Nanobody design against a phage XkdN-like protein

The nanobody covered a largely helical face of its target, a phage XkdN-like protein from Bacillota, along with part of a neighboring strand and nearby loop residues. The surface mixed exposed hydrophobic side chains with charged and polar ones. No experimental measurements went into this work, and all structures and binding effects are computational predictions.

Target sequence: MIEKLKLKVPIDINGETVNEIPYDFDVLTAKDKINVGKKFKAAGFTGSVQELDPDYHLFIFAEAVIKADKNITEQDVMRMSMKDTITASSLVRNYFFLDSEEFYRTITSEEESPK

Starting nanobody sequence: DVQLVESGGGLVQAGGSLRVSCAASGRTSNVQNMGWFRQAPGKEREFVAAINLRSGSTYYADSVKGRFTISRDSAKNTVYLQMNSLKPEDTAVYYCAAGAITDPLYLGDEDFVQYWGQGTQVTVSS

Residues are numbered sequentially along each chain, without an antibody numbering scheme. In the starting model, the binder's CDR3 ran along the target helix from Lys83 to Asn94, CDR1 met the target's Glu3, Asp26, Leu91, Asn94 and Tyr95, and CDR2 reached its Leu98. Each step mutated the incumbent, meaning the best design so far, and was compared with it.

1. Introduced into the starting binder, D109N was a setback for predicted binding. The binder's Asp109, in CDR3, had formed a salt bridge with the target's Lys83, and the variant could not be placed reliably on the target. Asparagine has nearly the same shape but no charge, which suggested that the charge mattered. The starting design remained the incumbent.

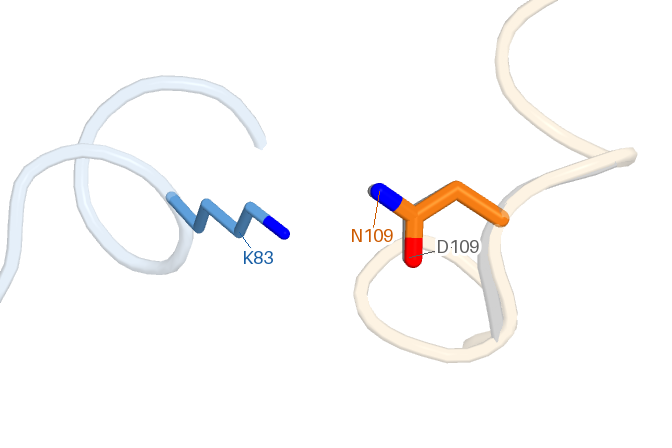
D109N overlaid on the earlier pose beside target Lys83, with the old side chain in gray, the new one in orange and target residues in blue. In every panel, a dashed line is a polar contact in that particular model; the text follows the consensus of the predictions, so the two can differ.

2. With N30V/Q114L, the modelling indicated, binding would probably be improved. In CDR1, Asn30 had rested against the target's Leu91. Val30 kept that contact, added one with the target's Tyr95 and made a backbone hydrogen bond to its Asn94. In CDR3, Gln114 had only grazed the target's Leu5 and Thr87, whereas Leu114 settled against Thr87. Both mutations replaced a polar amide with a hydrophobic group, plausibly a better match for these surfaces, though their contributions could not be separated. This variant became the incumbent.

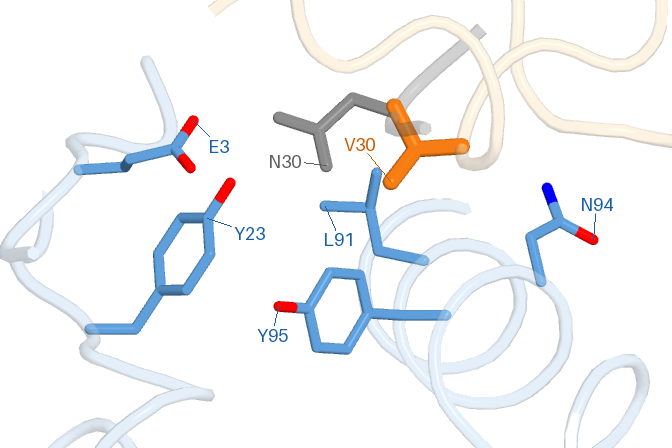
N30V with target Glu3, Tyr23, Leu91, Asn94 and Tyr95.

3. D109I seemed to hurt binding in the prediction. The salt bridge to the target's Lys83 disappeared, and the binder's Ile109 found no lasting contact in its place. A polar and a hydrophobic replacement had now both fallen short, pointing to the negative charge as the useful feature. The mutation was dropped.

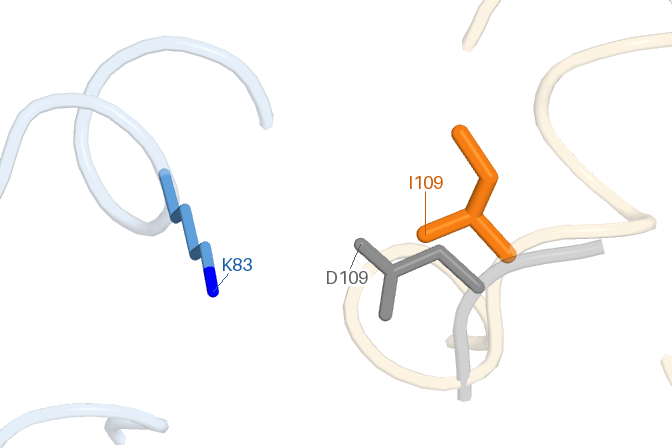
D109I beside target Lys83.

4. Introduced together, D111K/L114M were a major setback for predicted binding. In CDR3, Asp111 had lain against the target's Lys8 and Lys83, forming a salt bridge with the latter, and Leu114 had contacted the target's Thr87. The variant had no dependable bound model. A positive charge beside two lysines was a likely cause, but the more flexible methionine could also have contributed. The incumbent stayed.

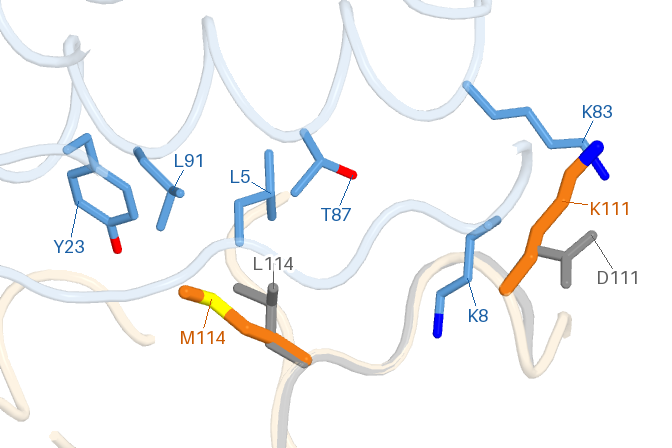
D111K/L114M overlaid on the earlier pose, with target residues including Lys8, Lys83 and Thr87.

5. With V30N/A100Y, modelled binding would probably be severely compromised. The first mutation gave up the valine that contacted the target's Leu91 and Tyr95. The second enlarged CDR3's Ala100, which had sat against the target's Ser90 with its backbone hydrogen-bonded to the target's Asn94. No trustworthy pose emerged. Asn30 had been accommodated in the starting design, so crowding by the tyrosine was the stronger suspect, although it was not tested alone. Neither mutation was kept.

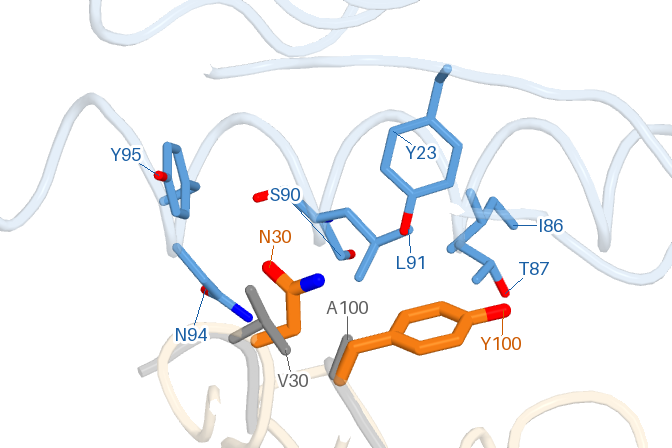
V30N/A100Y overlaid on the earlier pose, with target residues including Ser90, Leu91, Asn94 and Tyr95.

6. I101E/F112Y seemed to matter little for predicted binding. In CDR3, position 101 traded isoleucine's hydrophobic contact with the target's Ile86 for a glutamate hydrogen bond to its Thr87. Tyr112 lay against the target's Lys83 and Ile86 just as Phe112 had. The retained ring and the exchange of one contact for another were consistent with an even result, though opposing effects might have cancelled. The incumbent was unchanged.

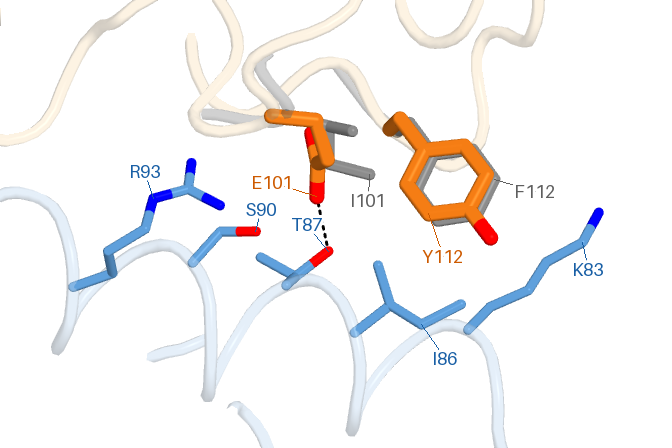
I101E/F112Y with target Lys83, Ile86, Thr87, Ser90 and Arg93.

7. Introduced into the incumbent, F112D/L114F dealt a heavy blow to predicted binding. The binder lost the ring that had covered the target's Lys83 and Ile86, while a larger, stiffer side chain replaced its leucine at the target's Thr87. The bound position became uncertain. Lost hydrophobic contact and new crowding were both possible causes, and this step could not distinguish them. The pair was discarded.

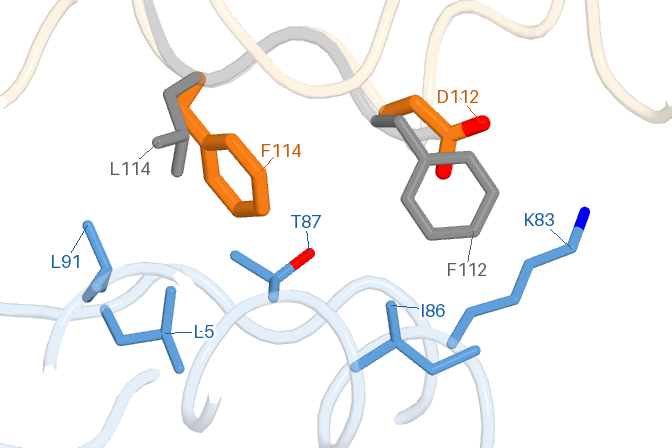
F112D/L114F overlaid on the earlier pose, with target residues including Lys83, Ile86 and Thr87.

8. With V31F/L114W, computed binding would probably be much weaker. CDR1's Val31 had only brushed the target's Asn94, and Leu114 had rested on its Thr87. With large aromatics at both positions, no reliable arrangement was found. Either ring may have been too bulky. Every variant that replaced Leu114 had fared badly, but each also carried a second mutation. The incumbent stood.

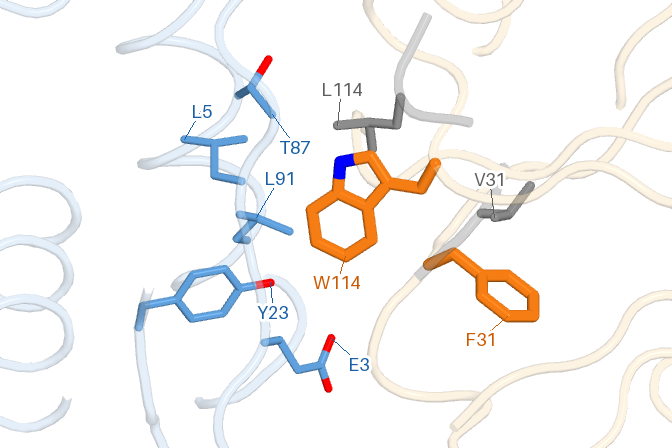
V31F/L114W with target Glu3, Leu5, Tyr23, Thr87 and Leu91.

9. D111I appeared to hurt predicted binding badly. It removed the binder's carboxylate near the target's Lys8 and Lys83, including the salt bridge to Lys83, and left no well-defined complex. This single mutation showed that position 111 was sensitive even without a charge reversal, probably because isoleucine could not pair with the lysine. Asp111 was retained.

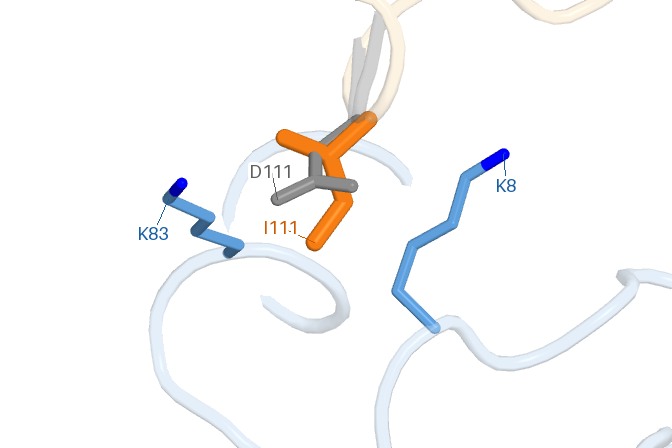
D111I overlaid on the earlier pose, with target Lys8 and Lys83.

10. Introduced alone, R27Y was an improvement for predicted binding. CDR1's Arg27 had lain against the target's Glu3 and Tyr95 and formed salt bridges with its Glu3 and Asp26. Tyr27 gave up both bridges, stayed against Glu3 and Tyr95, and gained a contact with the target's Tyr23. Fitting a ring against two target tyrosines apparently outweighed the ion pairs, which can be worth little when exposed to water. The variant became the incumbent.

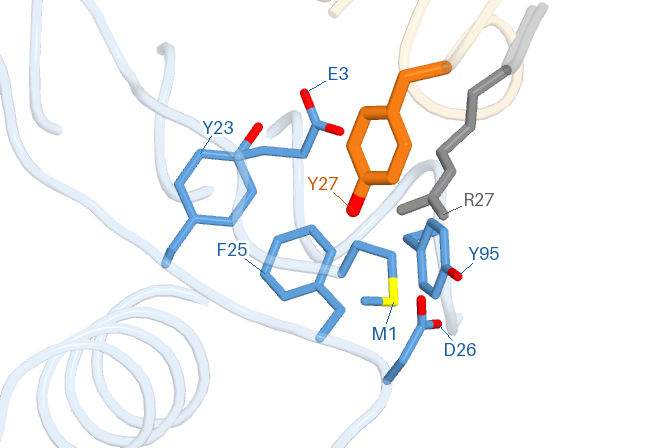
R27Y with target residues including Glu3, Tyr23, Asp26 and Tyr95.

11. With F112D by itself, modelled binding would probably be greatly compromised. The binder's ring no longer covered the target's Lys83 and Ile86, and the pose could not be established. This isolated one half of step 7 and showed that it was damaging enough alone. Although aspartate might have paired with the lysine, the site seemed to need a broad nonpolar surface against Ile86 and the lysine's carbon chain. Phe112 stayed.

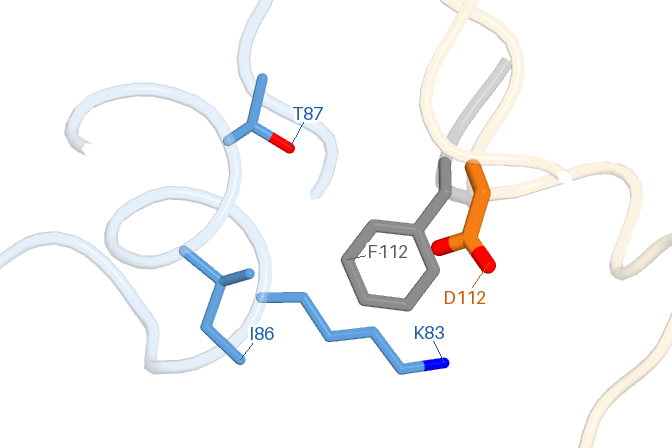
F112D overlaid on the earlier pose, with target Lys83, Ile86 and Thr87.

12. Y27N seemed to weaken binding in the model. The binder's Asn27 lost the contact with the target's Tyr23 and only skimmed its Glu3 and Tyr95. The short polar side chain presumably could not fill the space the ring had occupied. The incumbent kept Tyr27.

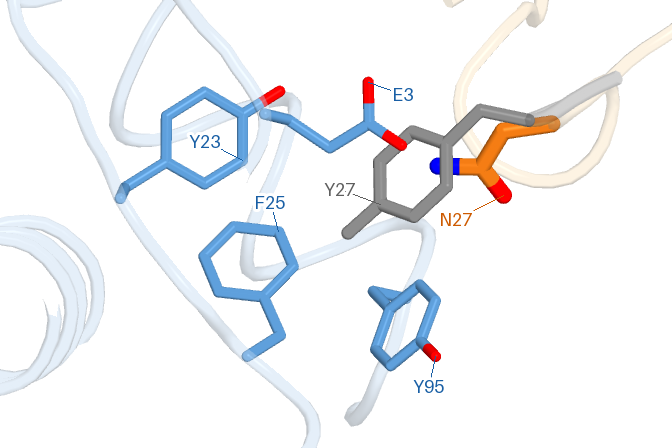
Y27N with target Glu3, Tyr23, Phe25 and Tyr95.

13. Introduced as a pair, V31I/T102E improved predicted binding. The binder's Ile31 made only glancing contact with the target's Asn94, as valine had. In CDR3, Thr102 had hydrogen-bonded to the target's Arg93, whereas glutamate lay along that arginine and formed salt bridges with both it and the target's Arg105. It also came near the like-charged Glu101 of the target. The new ion pairs were the likelier source of the gain, but neither mutation was tested separately. Both passed into the new incumbent.

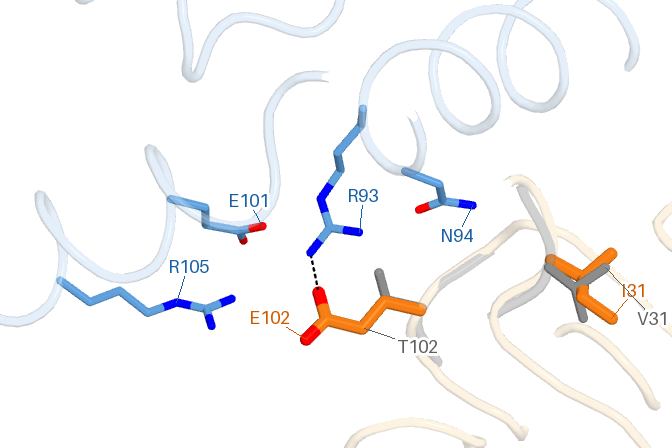
V31I/T102E with target Arg93, Asn94, Glu101 and Arg105.

14. With I101P, the prediction was that binding would probably be improved. The binder's Ile101 had contacted the target's Ile86, and proline sat against its Ser90 instead. That swap did not by itself explain the gain. Proline restricts the backbone and may have helped hold CDR3 in a suitable shape. The variant became the incumbent.

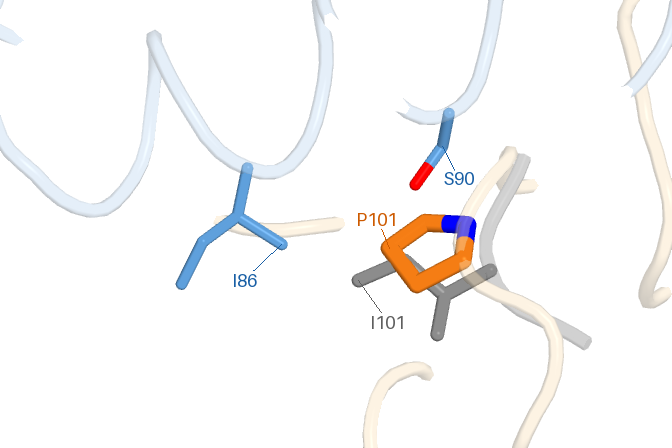
I101P with target Ile86 and Ser90.

15. Y106W seemed to do serious harm to predicted binding. CDR3's Tyr106 had made only marginal contact with the target's Ile86, yet the tryptophan variant had no credible pose. So slight a contact did not account for the loss, and the larger ring may have disturbed the loop's own shape. The incumbent was retained.

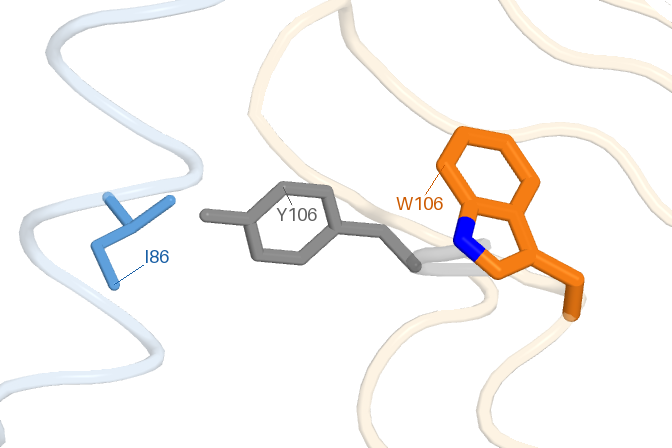
Y106W overlaid on the earlier pose, with target Ile86.

16. Introduced together, Y27K/V113G were a severe setback for predicted binding. The binder's Tyr27 had contacted the target's Glu3, Tyr23 and Tyr95, and the backbone of CDR3's Val113 had hydrogen-bonded to the target's Lys8. The variant could not be positioned with confidence. Lysine removed the aromatic surface, while glycine, though still capable of a backbone bond, may have loosened the loop. The two effects were not separated, and neither mutation was kept.

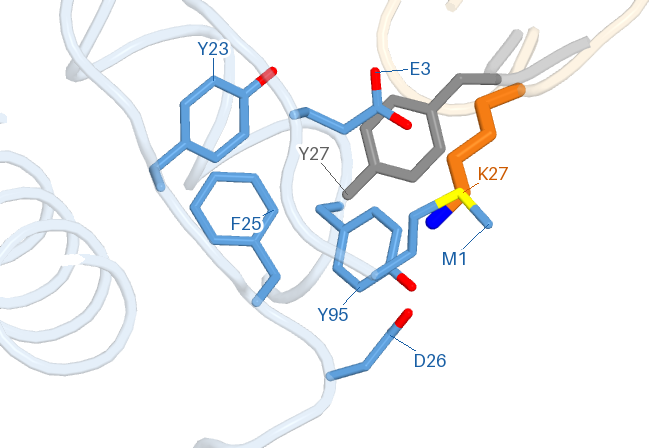
Y27K overlaid on the earlier pose, with target residues including Glu3, Tyr23, Asp26 and Tyr95.

The best design overall was the incumbent from step 14, carrying R27Y/N30V/V31I/I101P/T102E/Q114L. It was predicted to bind far better than the starting nanobody, and its interface was modelled with confidence.

Final nanobody sequence: DVQLVESGGGLVQAGGSLRVSCAASGYTSVIQNMGWFRQAPGKEREFVAAINLRSGSTYYADSVKGRFTISRDSAKNTVYLQMNSLKPEDTAVYYCAAGAPEDPLYLGDEDFVLYWGQGTQVTVSS

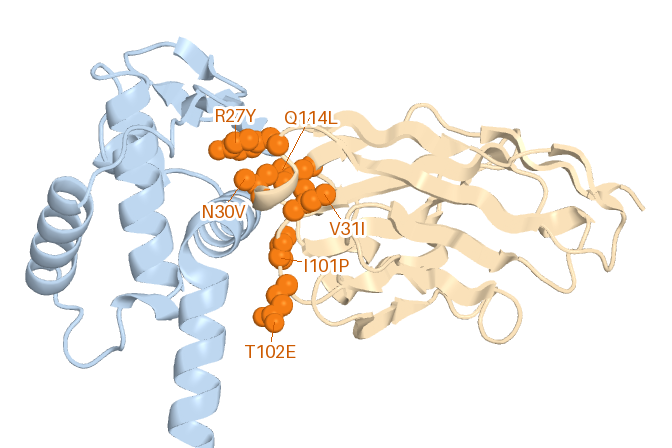
The whole final complex, with the target in pale blue, the binder in pale orange and the side chains that differ from the start as orange spheres.

Against this target, the predictions favored acidic binder residues facing the basic side chains at either end of the covered helical surface. Asp109 and Asp111 paired with the target's Lys83, and a glutamate at binder position 102 reached its Arg93 and Arg105. They also favored aromatic rings at binder position 112, over the target's Lys83 and Ile86, and at position 27, against its Tyr23 and Tyr95. Compact residues suited the middle, with the binder's Ala100 and Pro101 at the target's Ser90, Val30 at its Leu91 and Tyr95, and Leu114 at its Thr87. Support for binder positions 30, 100, 102 and 114 came only from paired mutations.

The clearest things to avoid, by these predictions, were removing the binder's negative charge at 109 or 111, replacing its ring at 27 or 112 with a short polar or acidic side chain, and enlarging Tyr106 to tryptophan. Bulky aromatics at binder positions 31, 100 and 114 were also suspect, though none was tried alone.